The nanobody covers a mostly helical face of its target, a plasmid stabilization system protein from Flavobacteriales. This surface mixes aromatic and aliphatic side chains with lysines and acidic residues.

Target: MRYNLVILDQAQEEINQAYKYYLEISFSVMKSFDDQLEKAYQSLETNPFFQFRYKRLRALPFKSFPYMIFFDINEEEKVVYIYSVFNTNQSPEKYPDR

Starting nanobody: QVQLVESGGGLVQPGGRLRLSCAASGFTFRIVATQWYRQSPGTERELVAAIADVDDRTDYGDSVKGRFTISRDNAKTTVYLEMNSLKPEDTATYYCSALQFGRDYWGRGTQVTVSS

Numbering runs sequentially along each chain, without an antibody scheme. All structures and binding outcomes here are computational estimates, and none has been measured. Each variant is compared with the reference, the best design up to that point.

## Variant 1: positions 51 and 102

With isoleucine 51 to alanine and glycine 102 to glutamine, the interface is predicted to become weaker. In the reference, CDR2's Ile51 only grazes target Phe27, while the backbone of CDR3's Gly102 hydrogen-bonds to target Tyr19 and Asp34. A side chain might crowd that close approach, though the variant cannot be placed reliably enough to tell.

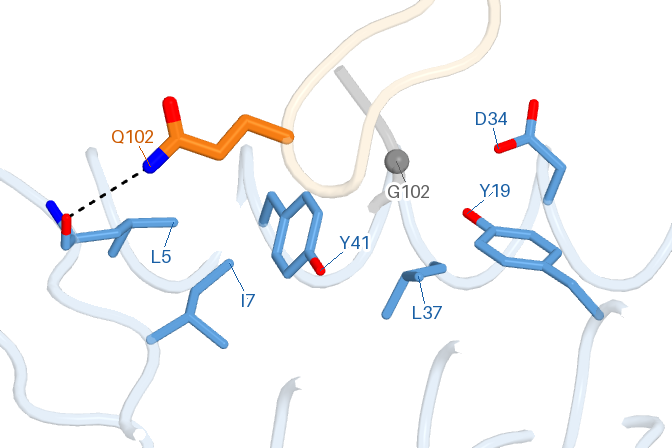
Glycine 102 to glutamine near target Tyr19, Asp34 and Tyr41, with the old side chain gray, the new one orange and target residues blue. In every panel, a dashed line is a polar contact in that particular model; the text goes by what most predictions agree on, which may be fewer bonds.

## Variant 2: positions 59 and 102

The variant with aspartate 59 to glycine and glycine 102 to glutamine shows reduced predicted binding. It removes a CDR2 side chain that rests against target Phe27, and its pose is uncertain. Glutamine 102 is the common suspect so far, but is never tested alone.

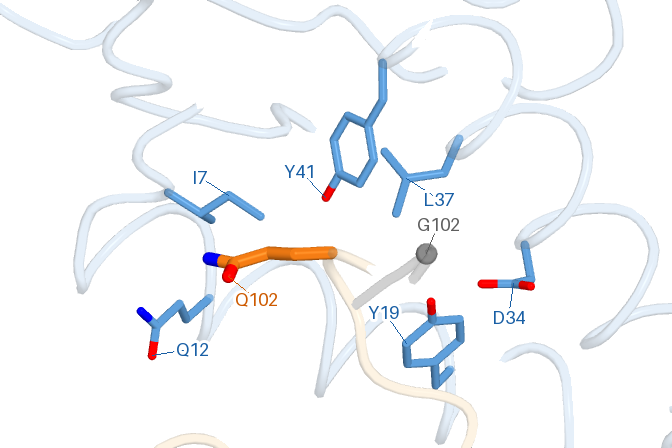
Glycine 102 to glutamine, overlaid on the reference pose, near target Tyr19, Asp34 and Leu37.

## Variant 3: positions 54 and 102

Valine 54 to isoleucine with glycine 102 to serine appears unfavorable to modelled binding. Val54 in CDR2 contacts target Lys20, and isoleucine adds only one carbon. No dependable pose emerges, but the result suggests that even serine may be too much at 102.

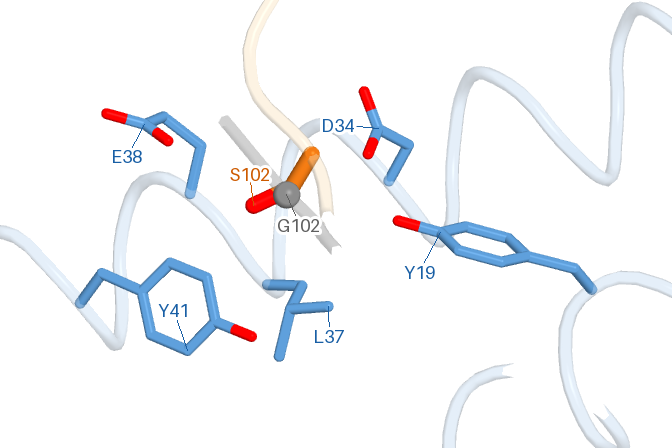
Glycine 102 to serine near target Tyr19, Asp34 and Glu38.

## Variant 4: positions 30 and 103

Given arginine 30 to phenylalanine and arginine 103 to glycine, predicted binding drops. CDR1's Arg30 lies near the like charge of target Lys20, whereas CDR3's Arg103 lies against target Tyr41 and forms a salt bridge with Glu45. The new pose is unresolved, but losing those two interactions plausibly outweighs any relief from repulsion.

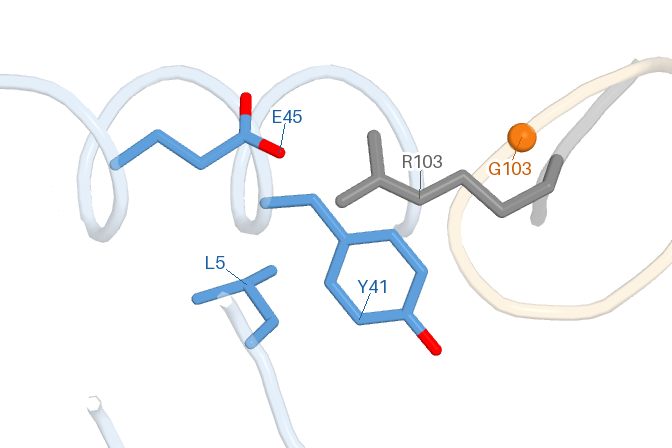
Arginine 103 to glycine, overlaid on the reference pose, near target Tyr41 and Glu45.

## Variant 5: positions 33 and 57

Under alanine 33 to leucine and arginine 57 to isoleucine, the modelled interface is about as strong as before. In CDR1, Leu33 keeps alanine's contact with target Phe27 and also reaches Met30. In CDR2, Ile57 loses arginine's contact with target Leu23, so gain and loss may cancel. The reference stays.

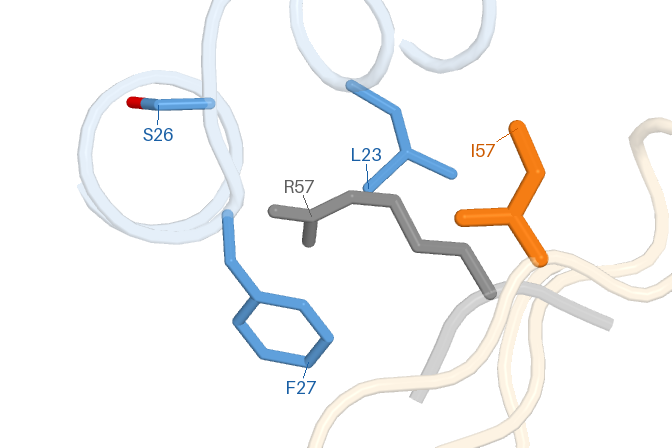
Arginine 57 to isoleucine near target Leu23, Ser26 and Phe27.

## Variant 6: positions 99 and 101

The variant with leucine 99 to phenylalanine and phenylalanine 101 to valine shows essentially unchanged predicted binding. Within CDR3, Phe99 adds target Lys31 to leucine's contacts with Met30 and Asp34. The smaller Val101 touches target Ile15 and Tyr41, but gives up Gln12, Asn16 and a backbone hydrogen bond to Tyr41. Neither substitution is kept.

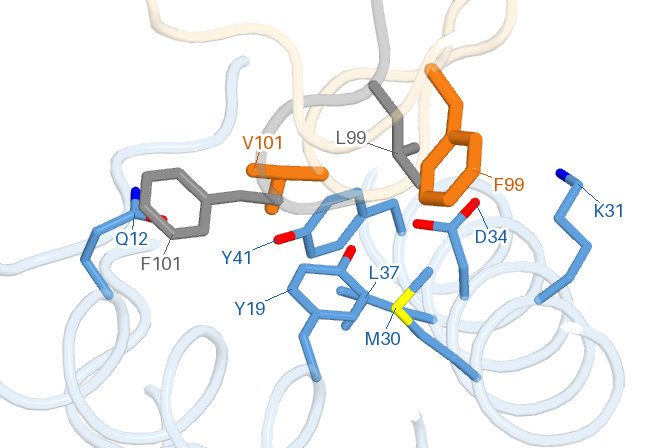
Leucine 99 to phenylalanine and phenylalanine 101 to valine near target Gln12, Met30, Lys31 and Tyr41.

## Variant 7: positions 57 and 99

Arginine 57 to threonine with leucine 99 to phenylalanine seems to hurt computed binding. Threonine may be too short to replace arginine against target Leu23. However, Phe99 also has a different partner substitution this time, and without a trustworthy pose the cause remains open.

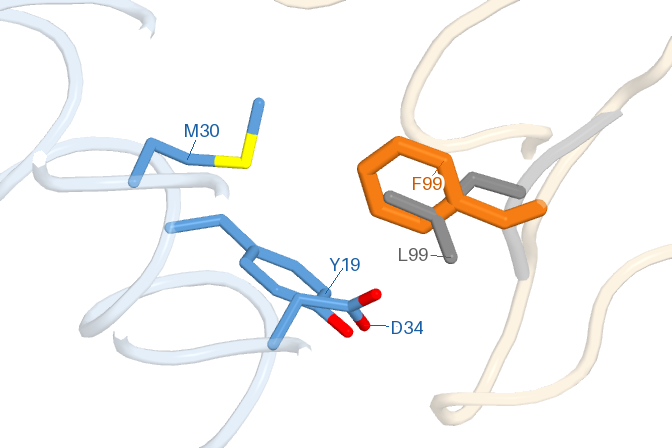
Leucine 99 to phenylalanine, overlaid on the reference pose, near target Tyr19, Met30 and Asp34.

## Variant 8: positions 99 and 103

Given leucine 99 to tyrosine and arginine 103 to aspartate, expected binding falls. Tyrosine adds bulk where leucine meets target Met30 and Asp34, and aspartate puts a negative charge where arginine pairs with target Glu45. Repulsion is a reasonable guess, although the binder's placement is unclear.

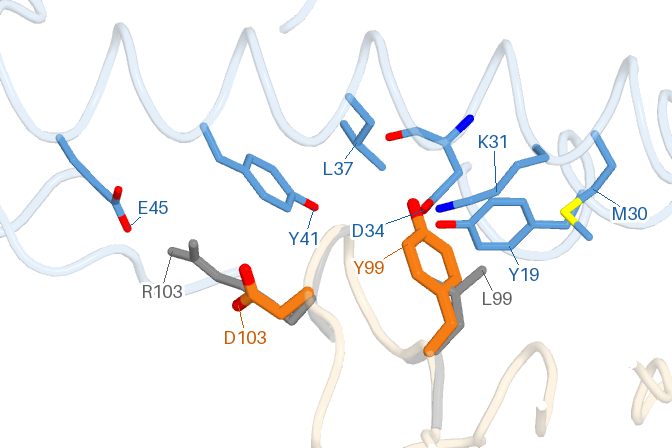
Leucine 99 to tyrosine and arginine 103 to aspartate, overlaid on the reference pose, near target Met30, Asp34 and Glu45.

## Variant 9: positions 29, 101 and 103

With phenylalanine 29 to leucine, phenylalanine 101 to histidine and arginine 103 to tyrosine, the predicted interface is neither stronger nor weaker. CDR1's position 29 loses its contact with target Gln12, and His101 trades phenylalanine's contacts for a hydrogen bond to target Asn16. Tyr103 still lies against target Tyr41 and hydrogen-bonds to Glu45, so a neutral donor can apparently stand in for arginine. The starting design remains the reference.

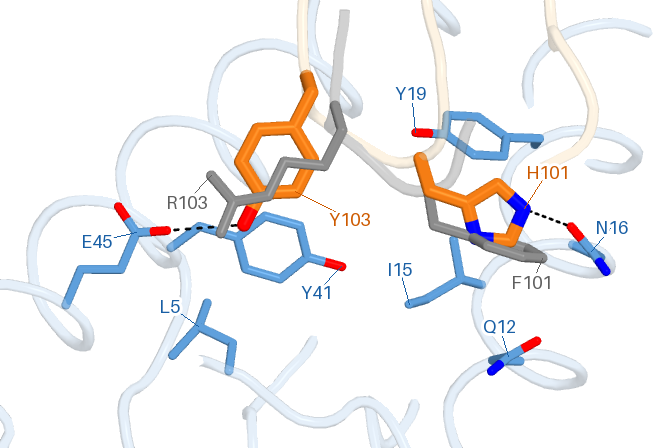
Phenylalanine 101 to histidine and arginine 103 to tyrosine near target Asn16, Tyr41 and Glu45.

## Variant 10: positions 57 and 101

The variant with arginine 57 to isoleucine and phenylalanine 101 to leucine shows improved predicted binding. Ile57 now contacts target Lys20 and Glu24 as well as Leu23. Leu101 exchanges target Ile15 and Asn16 for Ile7, retaining Gln12 and the backbone hydrogen bond to Tyr41. Binder Asp55 also no longer sits near target Glu24. Aliphatic side chains may fit both sites better, but Ile57 made no lasting contact in variant 5, so its role depends on context. Both substitutions enter the reference.

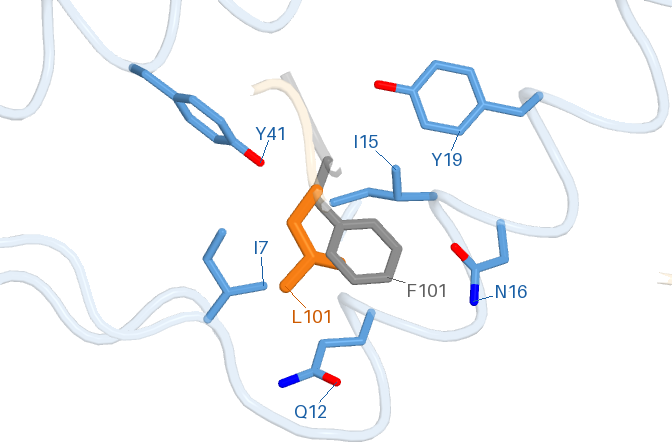
Phenylalanine 101 to leucine near target Ile7, Gln12, Ile15 and Tyr41.

## Variant 11: positions 57 and 101

Isoleucine 57 to aspartate with leucine 101 to aspartate looks strongly unfavorable to modelled binding. No reliable pose is found. Carboxylates are costly to strip of water, and would probably be poor partners for target Leu23 and Ile7, with Glu24 adding repulsion at 57.

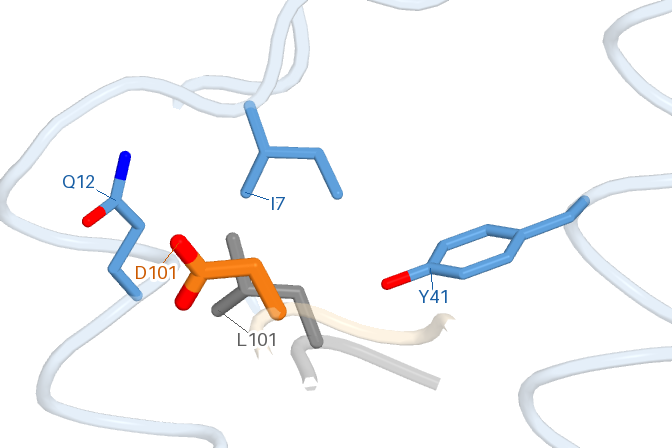
Leucine 101 to aspartate, overlaid on the reference pose, near target Ile7, Gln12 and Tyr41.

## Variant 12: positions 35, 99 and 104

Given glutamine 35 to arginine, leucine 99 to valine and aspartate 104 to serine, predicted binding drops sharply. Gln35 in CDR1 has no consistent target contact, and valine shortens the side chain facing target Met30 and Asp34. CDR3's Asp104 sits near target Asp34 and Glu38, but in this reference it also forms a salt bridge with Lys31. Removing that bridge while adding a positive charge could be costly, though the pose is too uncertain to say.

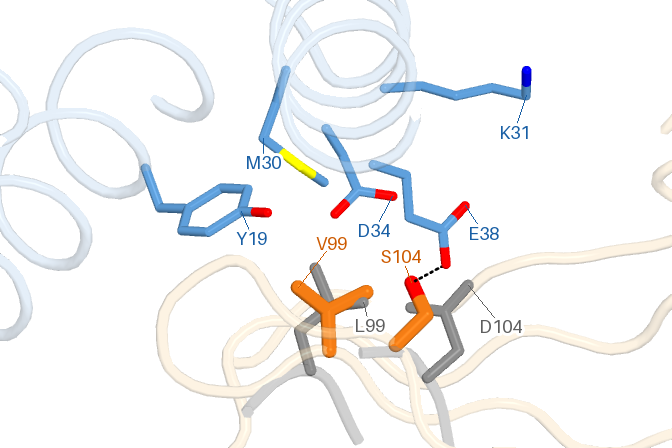
Leucine 99 to valine and aspartate 104 to serine near target Met30, Lys31, Asp34 and Glu38.

## Variant 13: positions 54, 57 and 103

Under valine 54 to aspartate, isoleucine 57 to phenylalanine and arginine 103 to lysine, the computed interface weakens. Val54 now only brushes target Lys20. Phenylalanine may fit poorly by target Leu23, and lysine lacks arginine's flat end for lying against target Tyr41. With no settled pose, these possibilities cannot be separated.

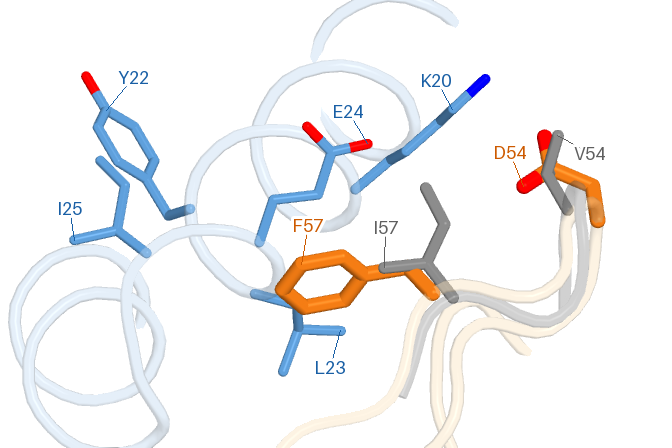
Valine 54 to aspartate and isoleucine 57 to phenylalanine, overlaid on the reference pose, near target Lys20, Leu23 and Glu24.

## Variant 14: positions 30 and 99

The variant with arginine 30 to glycine and leucine 99 to glutamine is predicted to bind better. Position 30 gives up a marginal contact with target Asn16, which binder Phe29 now touches. Gln99 keeps target Asp34 but loses Met30, and binder Asp55 again approaches target Glu24. These contacts do not readily explain the gain. This variant becomes the reference.

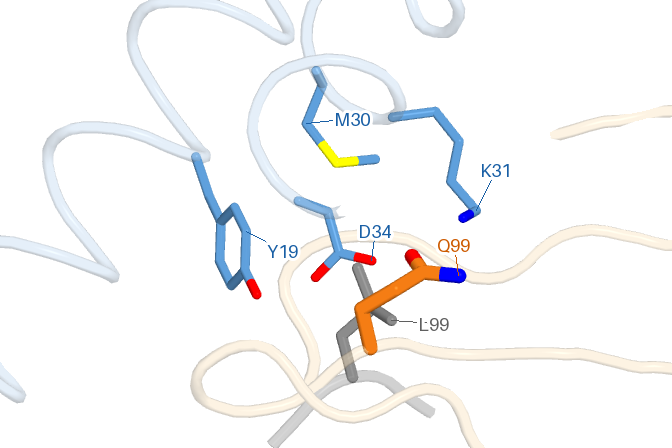
Leucine 99 to glutamine near target Tyr19, Met30 and Asp34.

## Variant 15: positions 33 and 53

Alanine 33 to phenylalanine with aspartate 53 to serine appears detrimental to predicted binding. Phe33 keeps target Phe27 and trades Leu23 for Met30, Lys31 and Asp34, while binder Gln99 gains hydrogen bonds to target Tyr19 and Asp34. CDR2's position 53 has no regular target contact either way. The added contacts do not account for the decline; perhaps Asp53 helps shape its loop.

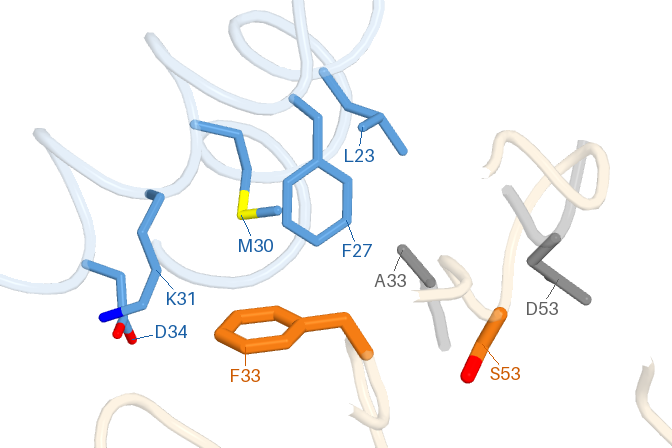
Alanine 33 to phenylalanine and aspartate 53 to serine near target Leu23, Phe27 and Met30.

## Variant 16: positions 33, 35 and 99

Given alanine 33 to phenylalanine, glutamine 35 to aspartate and glutamine 99 to leucine, modelled binding rises. This time Phe33 keeps target Leu23 and Phe27 and adds Tyr19 and Met30, a largely hydrophobic patch suited to an aromatic ring. Position 35 goes from grazing target Phe27 to a salt bridge with Lys31, and the restored Leu99 still meets target Asp34. Since Phe33 also appears in variant 15, its value probably depends on the accompanying residues. All three substitutions are kept.

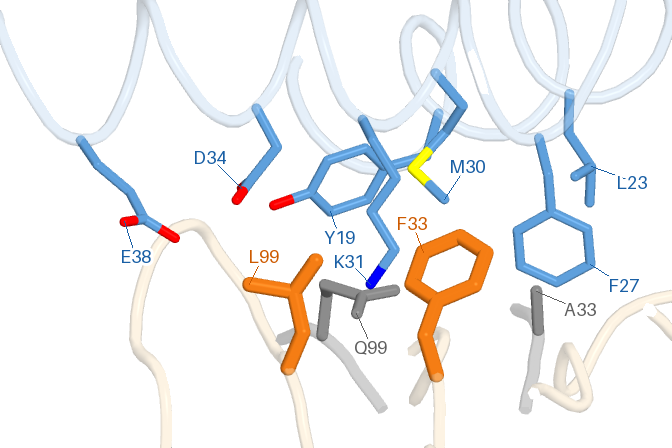
Alanine 33 to phenylalanine and glutamine 99 to leucine near target Tyr19, Leu23, Phe27 and Asp34.

## What the predictions favor

Variant 16 is the best design overall, carrying Gly30, Phe33, Asp35, Ile57 and Leu101 as its differences from the start. It is predicted to bind far better than the starting nanobody, with moderate confidence in the modelled interface.

Final nanobody: QVQLVESGGGLVQPGGRLRLSCAASGFTFGIVFTDWYRQSPGTERELVAAIADVDDITDYGDSVKGRFTISRDNAKTTVYLEMNSLKPEDTATYYCSALQLGRDYWGRGTQVTVSS

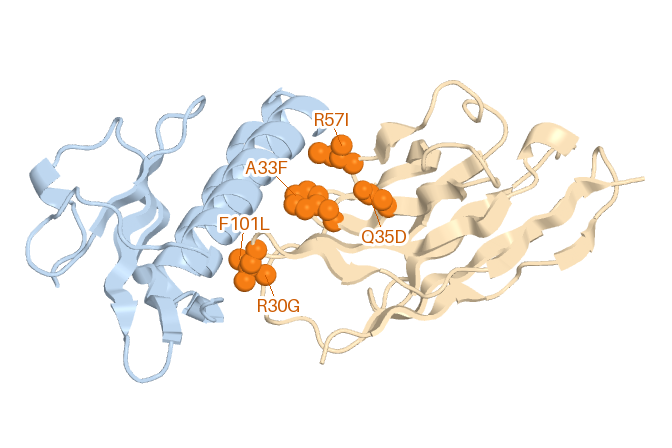
The whole final complex, with the target pale blue, the binder pale orange and side chains that differ from the start as orange spheres.

The predictions favor hydrophobic cover over target Tyr19, Leu23, Phe27 and Met30, supplied mainly by binder Phe33 and Ile57, with Ala50, Ala52 and Asp59 also against Phe27. They favor leucine at 101, by target Gln12 and Ile15, with its backbone bonded to Tyr41, and glycine at 102, whose backbone bonds to target Tyr19. At the edges, an acid at binder position 35 complements target Lys31, while 103 seems to need a large hydrogen-bond donor, arginine or possibly tyrosine, spanning target Tyr41 and Glu45. Leucine and glutamine both appear acceptable at 99.

The predictions disfavor designs with a side chain at 102, acids at 57 and 101, glycine, aspartate or lysine at 103, or Arg35 combined with Val99 and Ser104. Every substitution was tested alongside others, so these preferences are inferences from combinations.